Client: The target is a bacterial type I site-specific deoxyribonuclease, with this sequence: MPTYTEQKFEDHIEQELNQSGYQSLLSTDYDASRCLIKPEVIQFIQTTQQKELDKLSLQYGNQTHDKLIHRIHNQISSRGLLDVLRDGVKDRGCTFQLTYFQPSSGLNPEHQQLYSSNRFCLIRQLKYSTQNQKSLDMVLFLNGLPLATMELKKFHYWSECGGCRKTI

The starting minibinder is: MKRRSADEIRVRIFVTDADDNVLFEIIIKMKRFRDDSLADEQREKIYNALKKAFEKNGYRVKREIEFI

The predicted pose of the binder on its target:
Amino acid sequence: MPTYTEQKFEDHIEQELNQSGYQSLLSTDYDASRCLIKPEVIQFIQTTQQKELDKLSLQYGNQTHDKLIHRIHNQISSRGLLDVLRDGVKDRGCTFQLTYFQPSSGLNPEHQQLYSSNRFCLIRQLKYSTQNQKSLDMVLFLNGLPLATMELKKFHYWSECGGCRKTI
Amino acid sequence: MKRRSADEIRVRIFVTDADDNVLFEIIIKMKRFRDDSLADEQREKIYNALKKAFEKNGYRVKREIEFI
Repeated sequence: MPTYTEQKFEDHIEQELNQSGYQSLLSTDYDASRCLIKPEVIQFIQTTQQKELDKLSLQYGNQTHDKLIHRIHNQISSRGLLDVLRDGVKDRGCTFQLTYFQPSSGLNPEHQQLYSSNRFCLIRQLKYSTQNQKSLDMVLFLNGLPLATMELKKFHYWSECGGCRKTI
Repeated sequence: MKRRSADEIRVRIFVTDADDNVLFEIIIKMKRFRDDSLADEQREKIYNALKKAFEKNGYRVKREIEFI
């Protein structure tokens, strides 16, 4: 557990990130088995690709959101997050982008609107891995997908290792 | 997640007092998209937020970036 001083700095870091556009969420919103925040993933798709989602709904009916989230998780597990973010996810002939990258030109307002639709969120003290039960100080998300992890430590605890630490 | 090392970076943030004594270390692991500025932009936002949070409280902040 962080000390009182470390907890106060986590509060300050959260405040500055909130001012930079990150929205704070509760750890109860996180789906640890799929490593994502389902409502954020679905909301992004609804906001930017509702017509494609409607097409998928003709196939899955009331299971559409659950089936799509399952598909996304499996695709990230097999292809890796980078490939999925770049090329999207296909399901039943539909294609979904999980993020939009900055356009090379500011001249197309639709592309700028899509890029501005990306949502950034944070969760404090998240049990990130179901296998290791580790609690990270903060996890940052892009459209419900984990982008960055942040861990605060006293320097003496960290002393002289020098090398890479655990991968996620 | 089974990723090649070039897909992530590690940022080490050292927080010091006015006498350059290191008090805290923050380890940030981030996704990196080789051909895209989105992750780089967020890395800078995160660093600036950390810097503001600590500097408002009288600390100094230094950064090292490692590619994993």

Consultant: All structures and changes in binding discussed here are a computational model's predictions rather than experimental observations.

Client: What happens with F33E+D36R in the binder?

Consultant: The modelled interaction gets weaker. Both positions lie in a binder loop, where F33 rests against the target's L82, L85 and L147. E33 keeps L82 and reaches F101 but leaves L85 and L147, while R36 gives up the contact that D36 makes with the target's F101. A charged carboxylate is probably a poor partner for a patch of leucines, although either change could be responsible. The starting design remains the baseline.

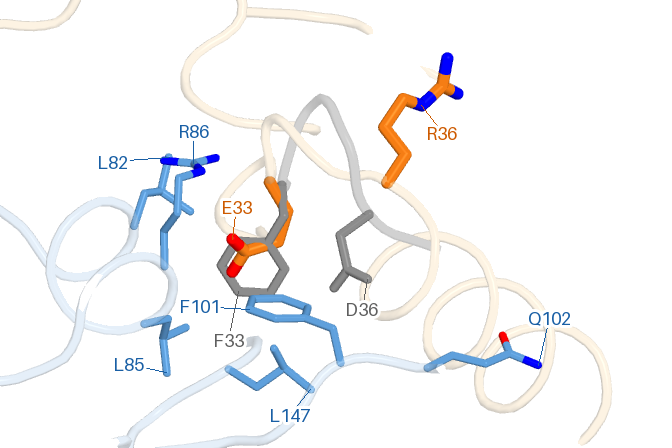
F33E+D36R near the target's L82, L85, F101 and L147, with old side chains in gray, new ones in orange and target residues in blue. Only one of the repeated predictions is pictured each time, with dashes for its possible hydrogen bonds; some don't hold up in repeat predictions, and the text doesn't count them.

Client: How does R3K fare?

Consultant: It is predicted to leave binding essentially unchanged. Position 3 lies in a loop near the binder's N-terminus, and neither arginine nor lysine holds a steady contact with the target. The baseline stays.

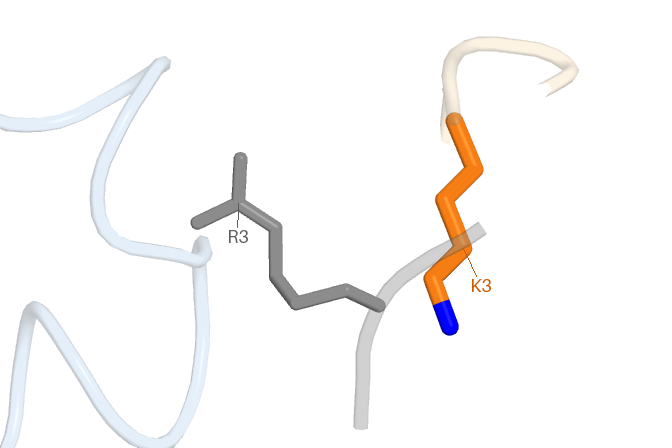
R3K, with the old binder overlaid on the new pose and no target residue near enough to show.

Client: And R3L, which removes that charge?

Consultant: The calculation is indifferent to it. Leucine finds no lasting partner either. Elsewhere, the binder's L38 meets the target's Y115 and its K45 hydrogen bonds to the backbone of target S20, while its D36 leaves F101. These shifts bring no net benefit, so R3 stays.

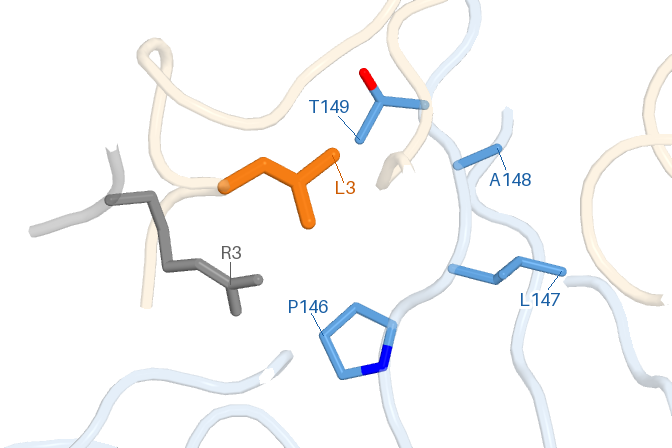
R3L, with the old binder overlaid on the new pose, beside the target's P146, L147, A148 and T149.

Client: What about the branched side chain of R3I?

Consultant: It is predicted to be tolerated, with no gain, and is not carried forward. Isoleucine also fails to engage the target. Charged and hydrophobic residues fare alike here, which suggests that this position contributes little to the interface.

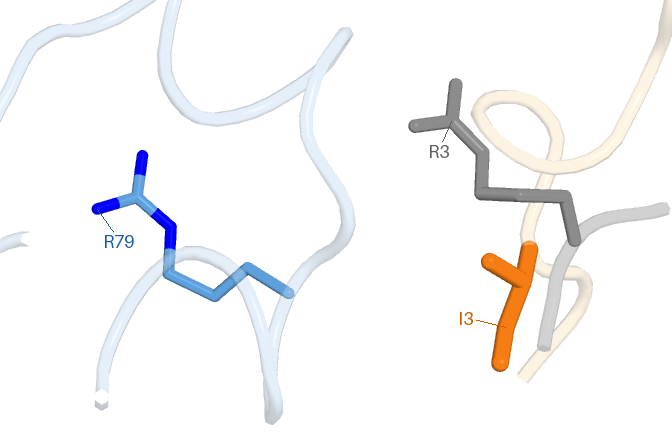
R3I, with the old binder overlaid on the new pose, near the target's R79.

Client: What does F24Y+F33L do?

Consultant: This mutant is predicted to improve binding and becomes the baseline. Position 24 is on the binder's second strand, which pairs with a target strand. Tyrosine keeps the aromatic ring and the same target neighbors, F9, L152 and K154, while adding a hydroxyl. In the loop, L33 only grazes the target's L82, L85, F101 and L147, a looser fit than F33 has, though it stays hydrophobic. These contacts do not explain the gain, and neither change can be credited alone.

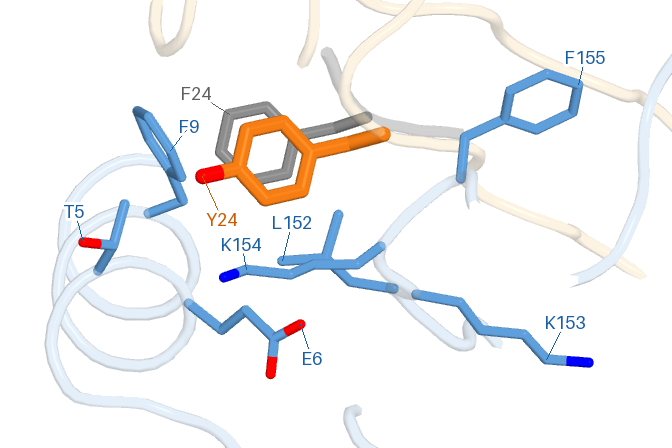
F24Y among the target's T5, E6, F9, L152, K154 and F155.

Client: How about K29F+R32V?

Consultant: The modelled interaction is about as strong as before, so the baseline holds. Binder residue 29 pairs with the target's T149 through a backbone hydrogen bond, which phenylalanine makes just as lysine does. In the following loop, V32 merely brushes the target's L82, like R32. Neither new side chain finds much to bury itself against, which may be why the added hydrophobicity brings nothing.

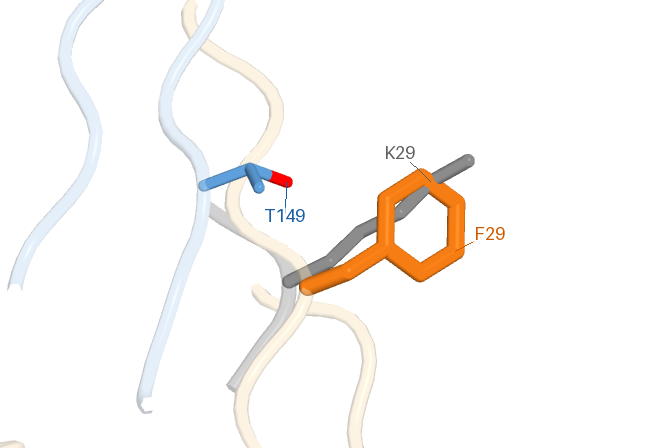
K29F opposite the target's T149.

Client: What is the outcome for K31Q+Q42M?

Consultant: It is predicted to be severely damaging and is dropped. At the end of the binder's second strand, K31 lies against the target's L81 and forms a backbone hydrogen bond with L147. Q31 loses both and touches L82 instead. On the binder's helix, Q42 hydrogen bonds to the target's Y22 and nestles against Y22, F120 and L147. Methionine retains F120 and L147 but loses Y22, having no amide to offer its hydroxyl. The binder's I26 also parts from the target's M150. Fraying of the strand pairing and loss of the polar anchor are both plausible causes.

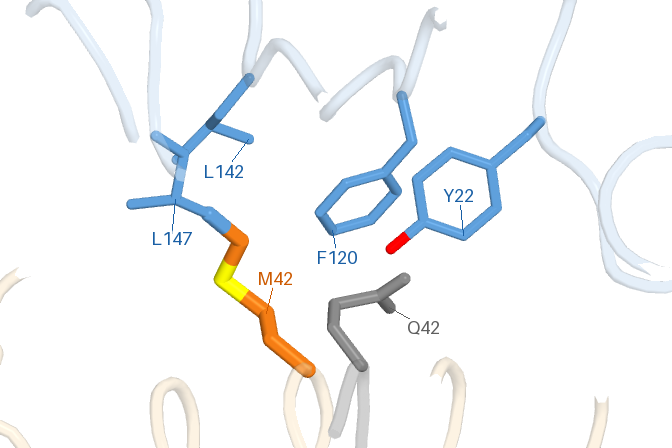
Q42M beside the target's Y22, F120, L142 and L147.

Client: What does the model make of K62R?

Consultant: It predicts no appreciable effect on binding. Position 62 is on the binder's third strand, without a steady target contact as either residue. Some contacts lapse elsewhere, including the salt bridge from binder R12 to target E160, but so does the like-charge approach of binder E25 to E160. The baseline is unchanged.

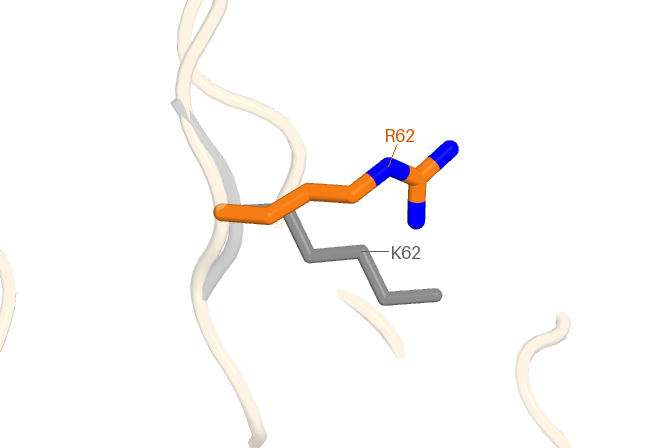
K62R, with no target residue close enough to appear.

Client: And K31L+N57E?

Consultant: The modelled interaction gets stronger, and both changes join the baseline. L31 preserves the backbone hydrogen bond to the target's L147 and the contact with L81, and now also leans against L147. Leucine seems a natural match for that nonpolar surface. Near the end of the binder's helix, N57 only skims the target's K8 and H12, whereas E57 forms a salt bridge with K8, hydrogen bonds to H12 and touches F9. Its extra length and negative charge appear to suit those neighbors. Both sites offer a reasonable explanation, but their shares cannot be separated.

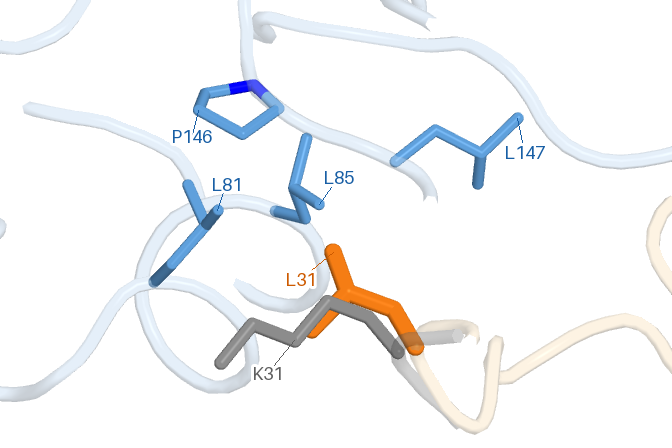
K31L next to the target's L81, L85, P146 and L147.

Client: How does V22E compare with that baseline?

Consultant: It is neutral in the calculation, so valine stays. In the loop before the binder's second strand, V22 touches the target's F155 and makes a backbone hydrogen bond to Y157. Glutamate keeps F155, perhaps through the nonpolar part of its side chain, but the hydrogen bond disappears with no evident cost.

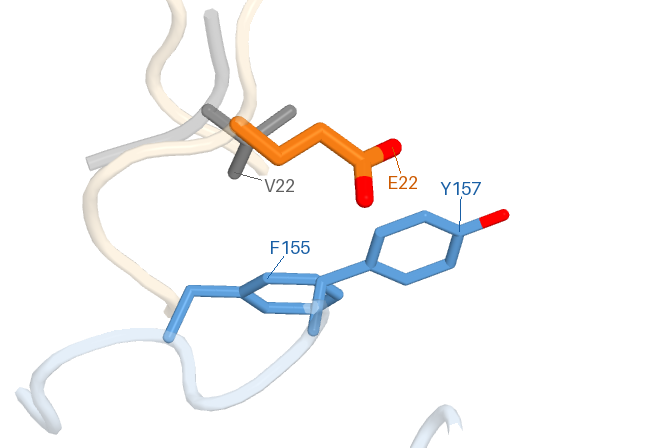
V22E alongside the target's F155 and Y157.

Client: What does K62R do in this background?

Consultant: Again, predicted binding hardly moves, and the change is left out. Neither lysine nor arginine at this binder position settles against the target, so exchanging one positive side chain for another has little to act on.

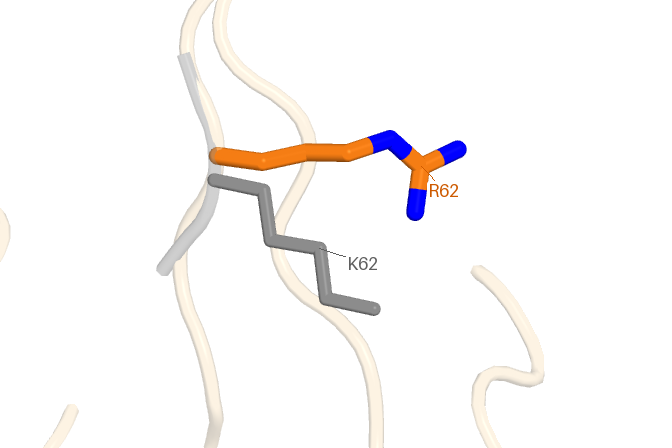
K62R, with no target residue within drawing range.

Client: What about I26K+Q42I?

Consultant: The calculation strongly disfavors it, and the baseline stands. On the binder's pairing strand, I26 sits against the target's M150 and L152. Lysine keeps only L152 and brings a charge into hydrophobic surroundings. The backbone hydrogen bond between binder L23 and target F155 also goes, suggesting that the pairing loosens. On the helix, I42 touches the target's F120 and L147 but loses Y22 and the hydrogen bond to it. Both mutants that replace Q42 fare much worse, which points to that bond, but each carries another potentially harmful change.

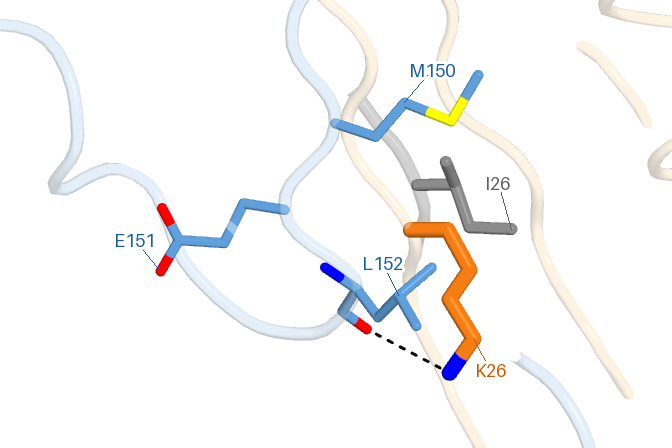
I26K facing the target's M150, E151 and L152.

Client: How does V22E+M30I come out?

Consultant: It is predicted to be tolerated without any advantage, so neither change is adopted. This time the binder's E22 retains both the contact with target F155 and the backbone hydrogen bond to Y157, so glutamate is compatible with that bond. On the pairing strand, I30 covers the target's L147 and A148 just as M30 does. Either hydrophobic side chain seems adequate there.

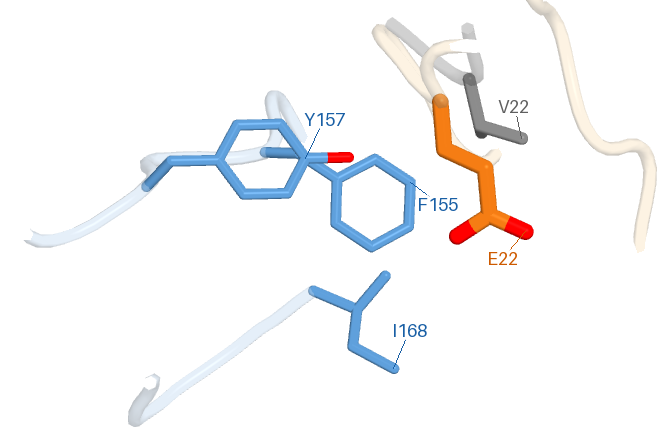
V22E near the target's F155, Y157 and I168.

Client: And K45R?

Consultant: Modelled binding stays level, and lysine is retained. From the binder's helix, K45 hydrogen bonds to the backbone of the target's S20 and also rests against that residue. Arginine keeps the hydrogen bond without the snug contact. Both are long hydrogen bond donors, which probably makes them interchangeable here.

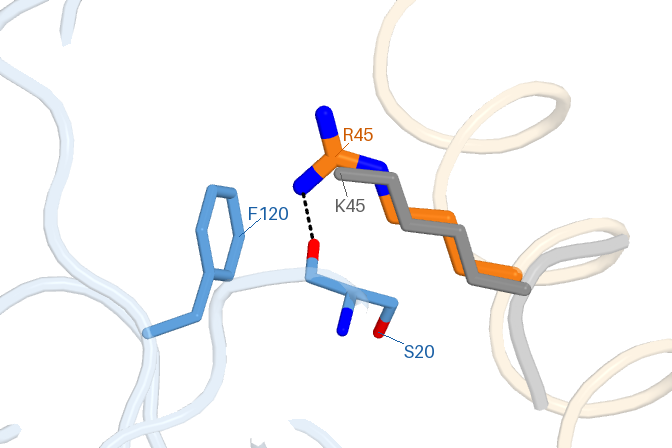
K45R by the target's S20 and F120.

Client: What happens with the larger ring of L31F?

Consultant: The calculation finds little to choose between them, so L31 stays. F31 keeps the target's L81 and L147, including the backbone hydrogen bond, and extends to L82 and L85. A salt bridge also appears between binder D7 and target R86. The patch evidently has room for a ring, but the additional contacts do not translate into stronger predicted binding.

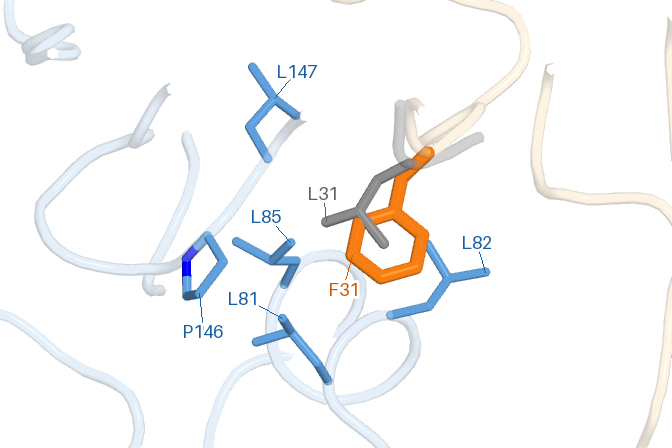
L31F among the target's L81, L82, L85, P146 and L147.

Client: What does A49E do?

Consultant: It is predicted to be advantageous and enters the baseline. On the binder's helix, A49 lies against the target's E16 and L17. Glutamate gives up that fit and sits close to the like charge of E16, which would ordinarily be unfavorable, so the local contacts do not explain the result. The interface shifts elsewhere. The binder's Y24 now touches the target's Y4 and hydrogen bonds to its backbone while leaving L152, binder I26 trades M150 for F9, and binder I46 leaves L140. The gain may come from this rearrangement, but that is an inference.

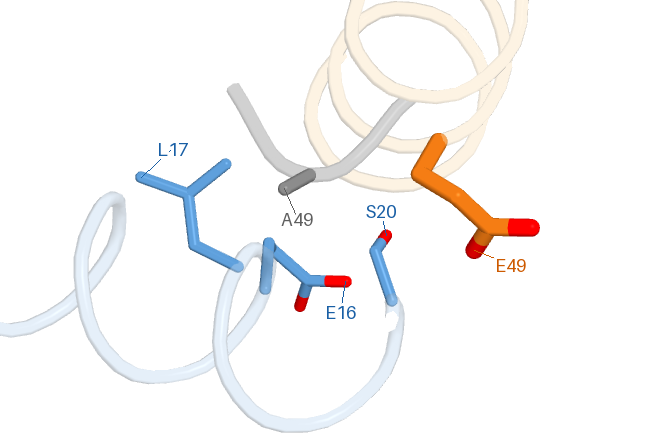
A49E beside the target's E16, L17 and S20.

Client: Which design is best overall?

Consultant: The one carrying F24Y+K31L+F33L+A49E+N57E. It is predicted to bind far better than the start, with a confidently modelled interface. Its sequence is: MKRRSADEIRVRIFVTDADDNVLYEIIIKMLRLRDDSLADEQREKIYNELKKAFEKEGYRVKREIEFI

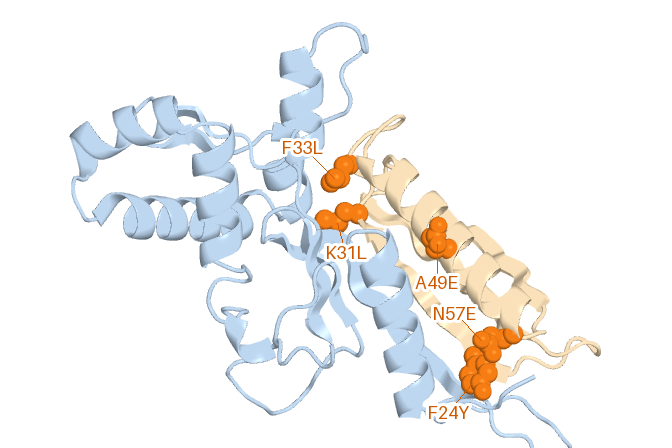
The whole final complex, with the target in pale blue, the binder in pale orange and side chains that differ from the start as orange spheres.

Client: What does this target want from a binder?

Consultant: The predictions favor a strand that pairs, through the backbones of binder residues 23, 25, 27, 29 and 31, with the target's stretch from F155 to L147. Between them, they favor an aromatic residue at 24 near the target's Y4 and F9, and hydrophobic side chains at 26, 28 and 30 against L152, M150 and A148. Nonpolar residues at 31 and 33 suit the target's L81, L82, L85 and L147, with leucine sufficient.

On the binder's helix, the favored designs keep glutamine at 42 for the target's Y22, a long donor at 45 for S20, and hydrophobic L38, I46 and F54. Glutamate is favored at 49, for unclear reasons, and accompanies a gain at 57, although in the final model E57 touches the target's P2 rather than K8 and H12.

The predictions caution against charge at 26 or 33, glutamine at 31 and a hydrophobic replacement for Q42, each judged only alongside another change. The substitutions at binder positions 3, 22, 29, 32 and 62 offer no predicted benefit.